Researcher: The target is a DUF7793 domain-containing protein from Thalassotalea.

Target sequence: MIQNQHGCVHIECQGNIIIATLTGAFNDLGANTYAQGVEKVVESFHENKYAILVDNTKLEGGTPEAYQIVEQHNQWLNSTSLVAKAFVVRSEVTTNLIKSLSPSVNQQTTKSFNEKSEAMKWLQTLLK

Starting minibinder: MSEAERRRRFEEALELLLEAPEEEIEEYGEPSEDEVRQVAAALGLDEEGARMLLEEYRRRKAAQ

Modeller: All structures and outcomes here are computed, with each verdict resting on how a predicted interface scores and none on an experiment.

Researcher: The first trial combines E12V, E24K and A42N. Binder Glu12 grazes target Leu101, and binder Glu24 hydrogen-bonds to target Glu92 and Asn96. Binder Ala42 lies against target Tyr67 and Leu97, with a backbone hydrogen bond to Gly62. What happens?

Modeller: The modelled interaction gets much weaker, and no reliable binding arrangement emerges. Polar Asn may suit Ala42's hydrophobic surroundings poorly, but the three changes cannot be separated. The starting sequence remains the working design.

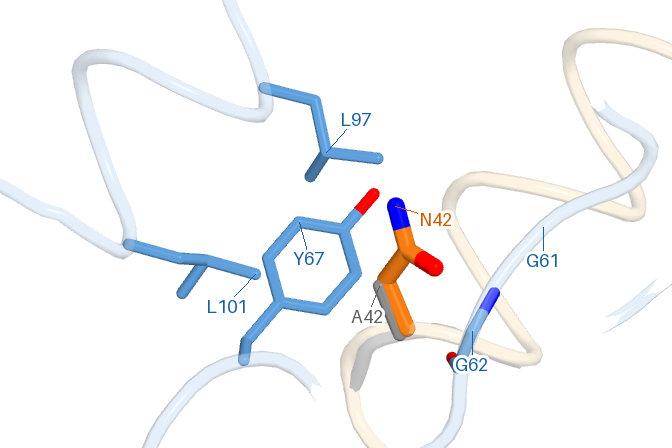
A42N, overlaid on the earlier pose near target Gly62, Tyr67 and Leu97, with the old side chain gray, the new one orange and target residues blue, as in all close-ups. Throughout, dashed lines are the polar contacts of just the one model drawn; some don't hold up in repeat predictions, and the text doesn't count them.

Researcher: What about L16F? Leu16, in the binder's first helix, rests against target Ser100.

Modeller: Predicted affinity is much higher. Phe16 lies against target Asn96 and Leu97, and its broad ring probably covers this helical surface better, outweighing binder Tyr28's lost contact with target Asn114. L16F joins the working design.

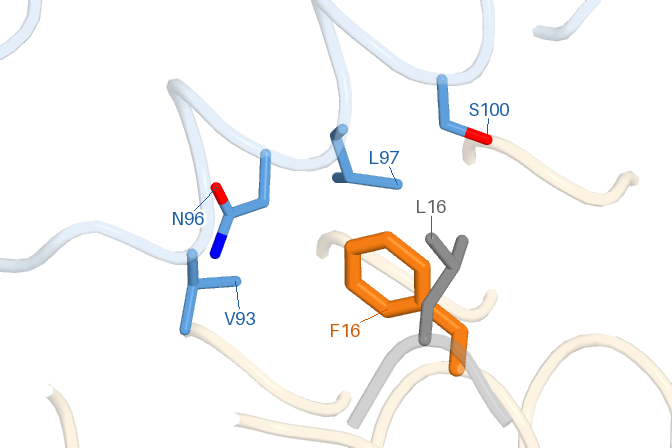
L16F with target Asn96, Leu97 and Ser100.

Researcher: Next come E24R, Q38M and V39K. Binder Glu24 hydrogen-bonds to target Asn96. In the binder's third helix, Gln38 touches target Glu60 and Gly61 and hydrogen-bonds to Thr94, while Val39 meets target Leu97.

Modeller: That variant is far inferior by the score and cannot be placed with confidence, so it is dropped. Met cannot replace Gln's hydrogen bond, and Lys brings charge toward a leucine. Either could contribute, as could Arg24.

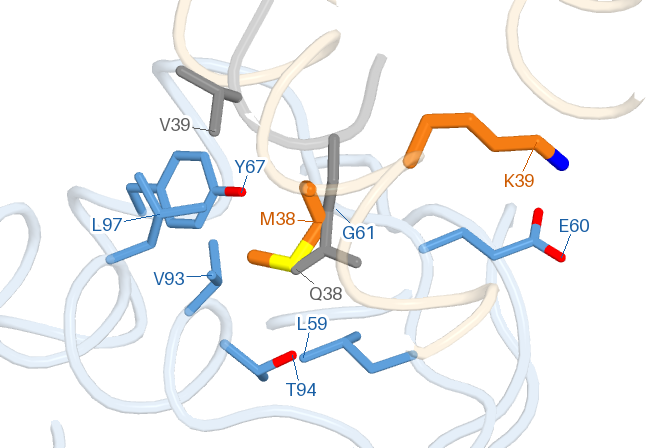
Q38M and V39K near target Glu60, Gly61, Thr94 and Leu97.

Researcher: And A41M? Binder Ala41 only brushes the target's Gly62, Thr63 and Pro64.

Modeller: The modelled interaction gets much stronger, and the working design takes Met41. It reaches target Ala25, Gly61 and Gly62. A long, flexible side chain can plausibly settle over these small loop residues, covering surface that alanine leaves open.

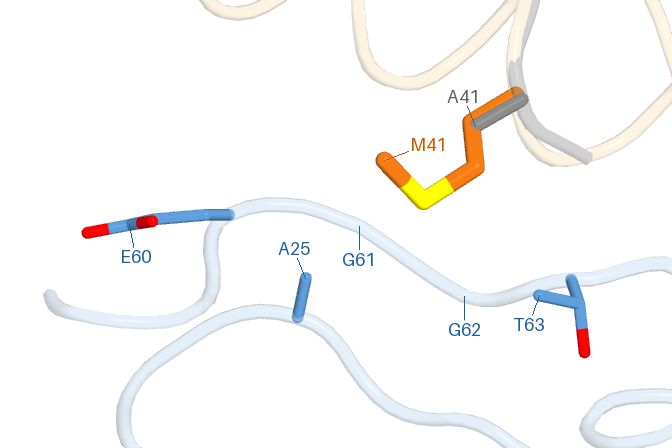
A41M with target Ala25, Gly61 and Gly62.

Researcher: How does P21Y fare? Pro21 sits in a binder loop and has no consistent contact with the target.

Modeller: Predicted affinity is far lower, so Pro21 stays. Tyr21 finds target Val93, but binder Glu24 loses its contact with target Glu92 and its hydrogen bond to Asn96. Proline's rigidity may help position the neighbouring helix that carries Glu24.

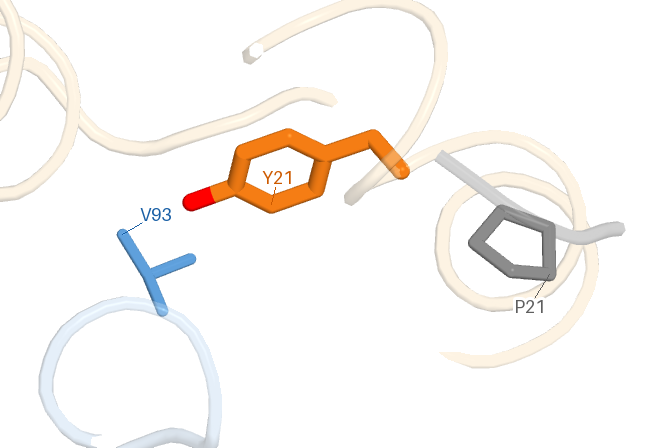
P21Y near target Val93, with the old binder overlaid on the new pose.

Researcher: Take A42S. Binder Ala42 has its backbone bonded to target Gly62 and its methyl group against Tyr67 and Leu97.

Modeller: By the score it is far inferior, and Ala42 is retained. Ser42 still touches both side chains and hydrogen-bonds to the Gly62 backbone, but the backbone-to-backbone bond is gone. Despite some new contacts elsewhere, binder Glu35 loses target Val93 and binder Val39 loses target Leu97. A hydroxyl seems to unsettle this hydrophobic spot.

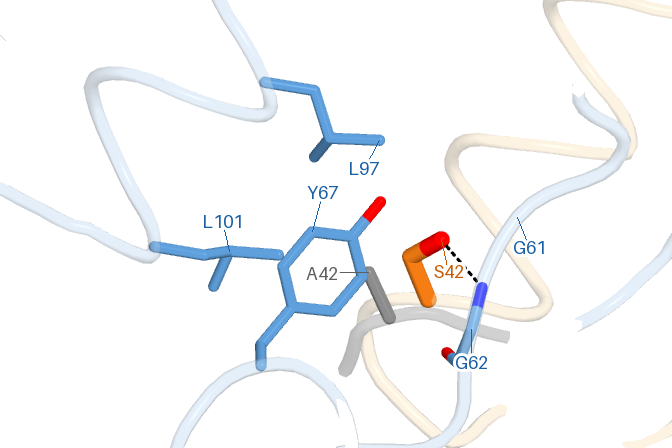
A42S with target Gly62, Tyr67 and Leu97.

Researcher: Now Q38E, L43Y and K61R together. Binder Gln38 touches target Glu60 and Gly61 and hydrogen-bonds to Thr94 and the Leu59 backbone. Binder Leu43 skims target Pro64 and Leu101, and binder Lys61 makes no lasting contact.

Modeller: The modelled interaction gets stronger, and all three enter the working design. Glu38 gives up the Leu59 bond but keeps the one to Thr94, and adds packing against Thr94 and Leu97. Tyr43 settles on Leu101, while Arg61 stays off the interface. Binder Pro31 loses target Val93. Fuller coverage of the two leucines may explain the gain, though no single change can be credited.

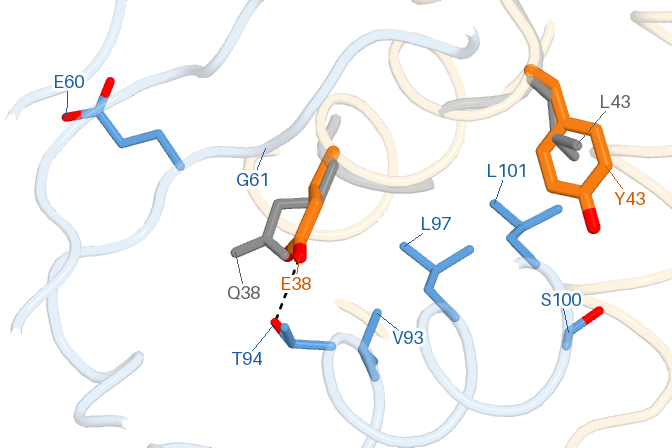
Q38E and L43Y with target Glu60, Gly61, Thr94, Leu97 and Leu101.

Researcher: What does V39D do? Binder Val39 sits against target Leu97.

Modeller: It makes predicted affinity much lower, and the binder adopts a different pose. Asp39 now hydrogen-bonds to target Ser91 and the Glu92 backbone. Burying a carboxylate against leucine is costly, which probably drives the move toward polar partners. The working design keeps Val39.

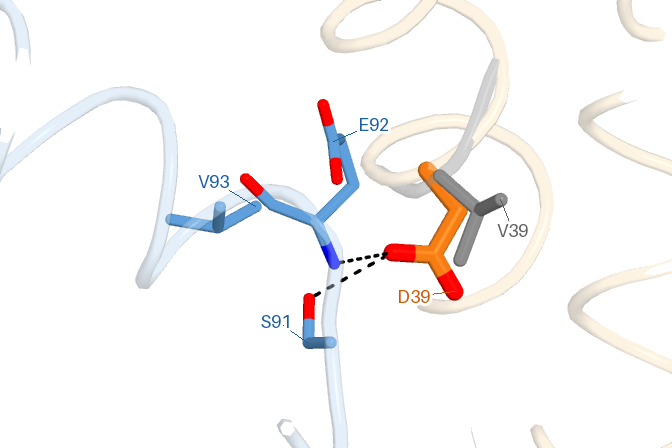
V39D with target Ser91, Glu92 and Val93, the old binder overlaid on the new pose.

Researcher: Consider E35Y, E38K and G44W. Binder Glu35 hydrogen-bonds to target Ser91 and touches Val93. Binder Glu38 bonds to target Thr94 amid Glu60, Gly61 and Leu97, and binder Gly44 just grazes target Pro64.

Modeller: The modelled interaction is much weaker, with no dependable pose, and none of these is kept. Replacing two hydrogen-bond acceptors and adding a bulky ring offers several possible causes, which this trial cannot distinguish.

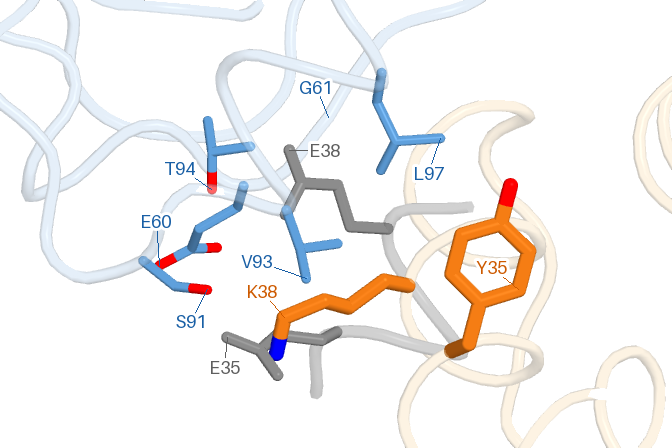
E35Y and E38K near target Glu60, Ser91, Val93 and Thr94.

Researcher: What about A42W, where the binder's alanine meets target Gly62, Tyr67 and Leu97?

Modeller: It is inferior by the score, so alanine stays. Trp42 touches more of the target, including Leu59, Ile98 and Leu101, but the binder shifts and the Gly62 backbone bond disappears. Binder Glu24, Tyr28 and Met41 lose their links to target Asn96, Glu92 and Ala25, respectively. The ring apparently fits only at its neighbours' expense.

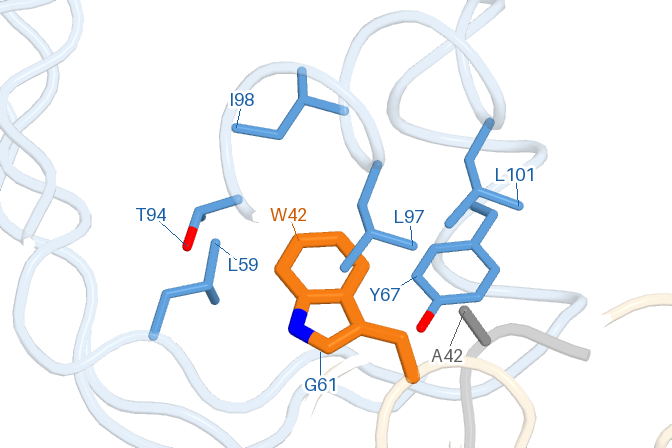
A42W with target Leu59, Tyr67, Leu97, Ile98 and Leu101.

Researcher: And F16Y? Binder Phe16 currently covers target Asn96, Leu97 and Ser100.

Modeller: Predicted affinity is lower, and Phe16 remains. Tyr16 gains a hydrogen bond to the Leu97 backbone but no longer touches Ser100, and binder Tyr43 loses target Leu101. Accommodating the hydroxyl may cost more packing than the bond repays.

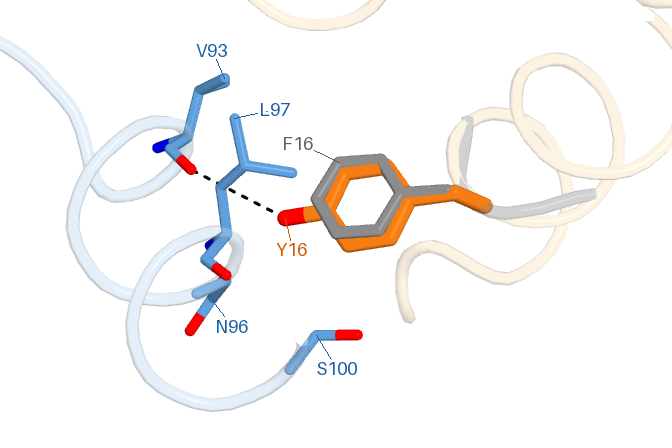
F16Y with target Asn96, Leu97 and Ser100.

Researcher: Next is M41Y. Binder Met41 lies across target Ala25, Gly61, Gly62 and Thr63.

Modeller: The modelled interaction gets weaker. Tyr41 makes only glancing contact with target Gly62, Thr63 and Pro64, suggesting that a rigid ring cannot follow the loop as methionine does. Met41 is kept.

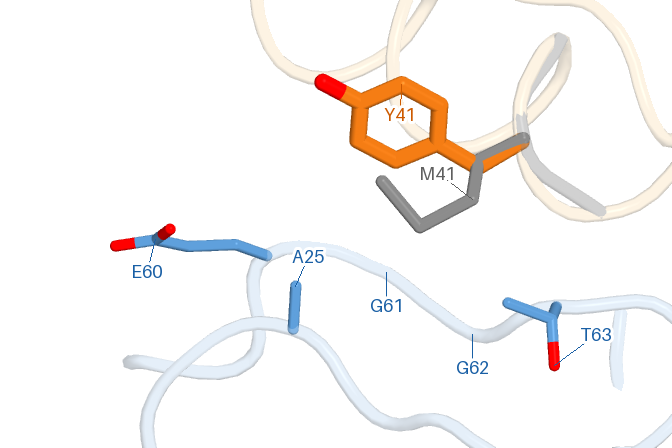
M41Y with target Ala25, Gly61, Gly62 and Thr63.

Researcher: How about E35D? Binder Glu35 has its hydrogen bond to target Ser91 and its contact with Val93.

Modeller: Predicted affinity is essentially unchanged. Asp35 preserves both interactions, so a shorter carboxylate appears to serve equally well. With no clear gain, the working design keeps Glu35.

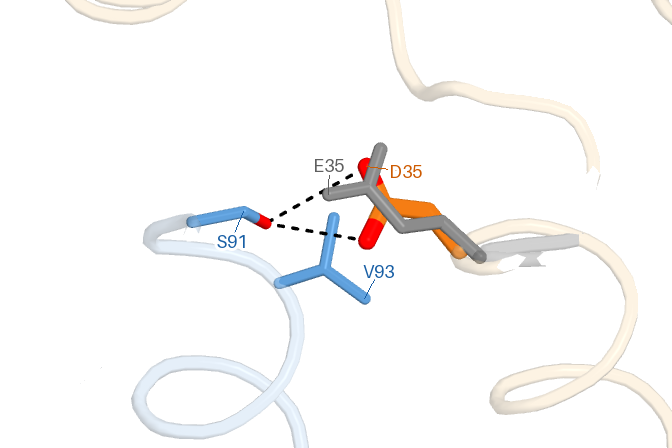
E35D with target Ser91 and Val93.

Researcher: Then V39S, M41K and A42I. Binder Val39 touches target Leu97, binder Met41 spans target Ala25 and Gly61 to Thr63, and binder Ala42 meets target Gly62, Tyr67 and Leu97.

Modeller: This combination is far inferior by the score and yields no trustworthy pose, so it is set aside. Two hydrophobic side chains become polar, and branched Ile may crowd the backbone at position 42. Their individual shares are unknown.

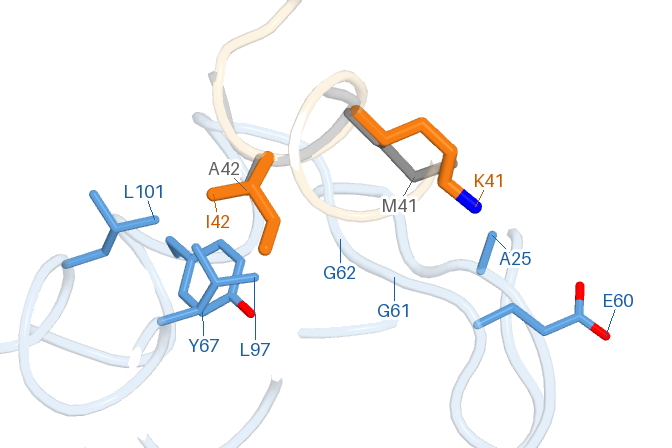
M41K and A42I, overlaid on the earlier pose near target Ala25, Gly62, Tyr67 and Leu97.

Researcher: What does E35Y do alone, replacing the binder glutamate that contacts target Ser91 and Val93?

Modeller: The modelled interaction gets much weaker, and the binder's placement becomes uncertain. Tyrosine probably cannot reproduce the carboxylate's hydrogen bond in the space available. This change could by itself account for the earlier result with E38K and G44W. Glu35 stays.

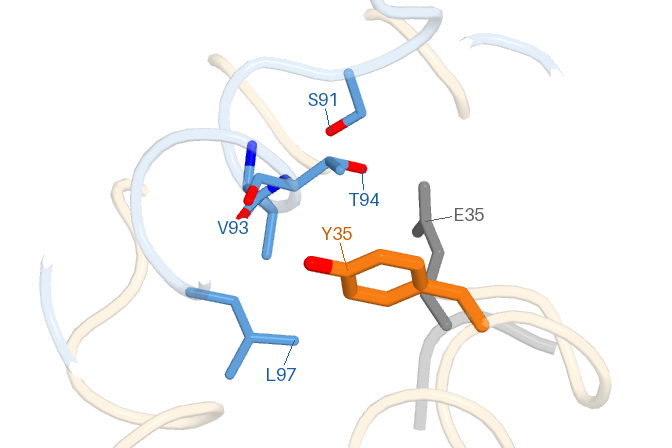
E35Y near target Ser91 and Val93.

Researcher: Now E35A, M41L and G44S. Binder Glu35 contacts target Ser91 and Val93, binder Met41 covers target Ala25 and Gly61 to Thr63, and binder Gly44 lightly touches target Pro64.

Modeller: Predicted affinity is much lower, leaving the working design as it is. Ala35 loses the Ser91 bond and hardly reaches Val93, while Leu41 holds the loop but misses Ala25. Binder Tyr28 and Tyr43 also lose target Glu92 and Leu101, respectively. Ser44 rests on Pro64, but that presumably cannot offset the combined losses.

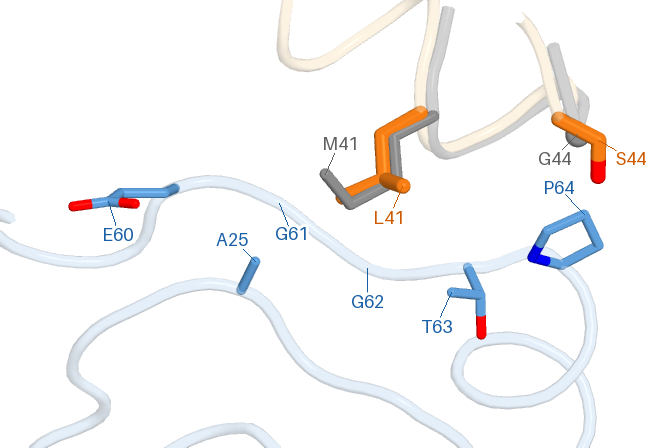
M41L and G44S with target Ala25, Gly61, Gly62, Thr63 and Pro64.

Researcher: And E35P, at that same binder position facing target Ser91 and Val93?

Modeller: The score puts it as inferior, so it is not adopted. Pro35 keeps the Val93 contact but has no side-chain group to bond with Ser91, and binder Tyr28 slips off target Glu92. Alongside the aspartate result, this suggests the hydrogen bond matters.

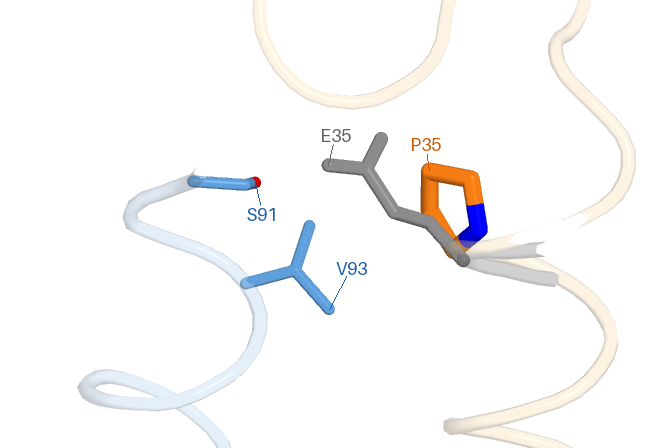
E35P with target Ser91 and Val93.

Researcher: What about E38R? Binder Glu38 touches target Glu60, Gly61, Thr94 and Leu97, and hydrogen-bonds to Thr94.

Modeller: The modelled interaction gets weaker, and Glu38 is retained. Arg38 touches only Glu60 and Gly61. Opposite charges might seem attractive, but no salt bridge to Glu60 appears, and losing Thr94 and Leu97 is the likely cost.

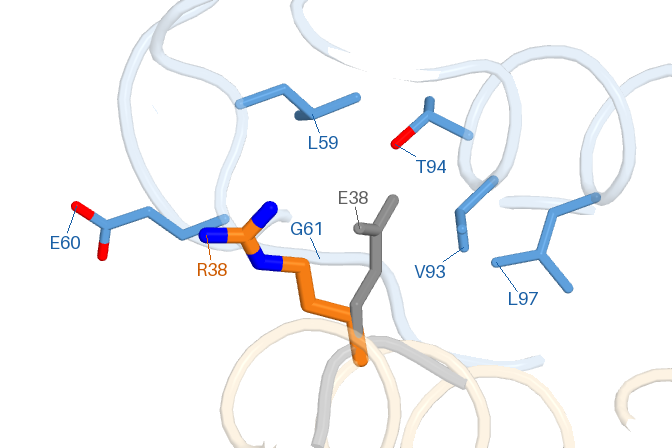
E38R with target Glu60, Gly61, Thr94 and Leu97.

Researcher: Which design is best overall?

Modeller: The one carrying L16F, Q38E, A41M, L43Y and K61R. Its interface is confidently modelled, and its predicted affinity is much higher than the starting design's.

Final sequence: MSEAERRRRFEEALEFLLEAPEEEIEEYGEPSEDEVREVAMAYGLDEEGARMLLEEYRRRRAAQ

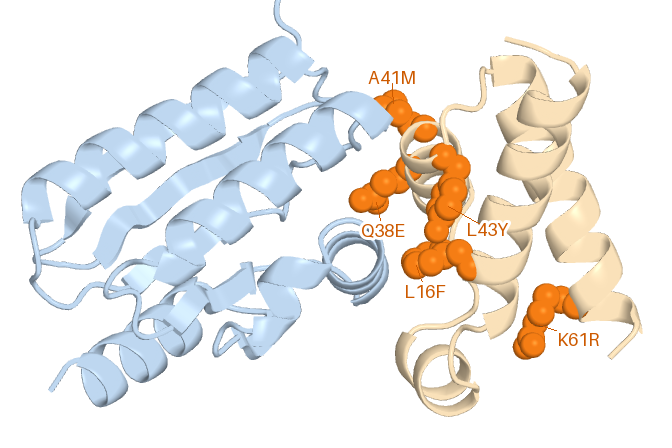
The whole final complex, with the target pale blue, the binder pale orange and side chains that differ from the start as orange spheres.

Researcher: So what does this target want from a binder?

Modeller: The predictions favor hydrophobic coverage around target Leu97, from Phe at binder position 16, Val at 39 and a small Ala at 42, whose backbone bonds to target Gly62. Flexible Met at binder position 41 suits target Ala25 and the Gly61 to Thr63 loop. Binder Tyr43 covers target Leu101, though its own contribution is not isolated.

Around that patch, they favor hydrogen-bond acceptors on the binder: Glu or Asp at 35 for target Ser91, and Glu, or the original Gln, at 38 for target Thr94. Binder Glu24 and Tyr28 hold the edge at target Asn96 and Glu92, possibly helped by binder Pro21.

On the binder, they argue against charge at 39, a hydroxyl or bulk at 42, Arg at 38, Pro at 35, and Tyr at 16, 21, 35 or 41. A new contact tends not to pay when it displaces the ones already there.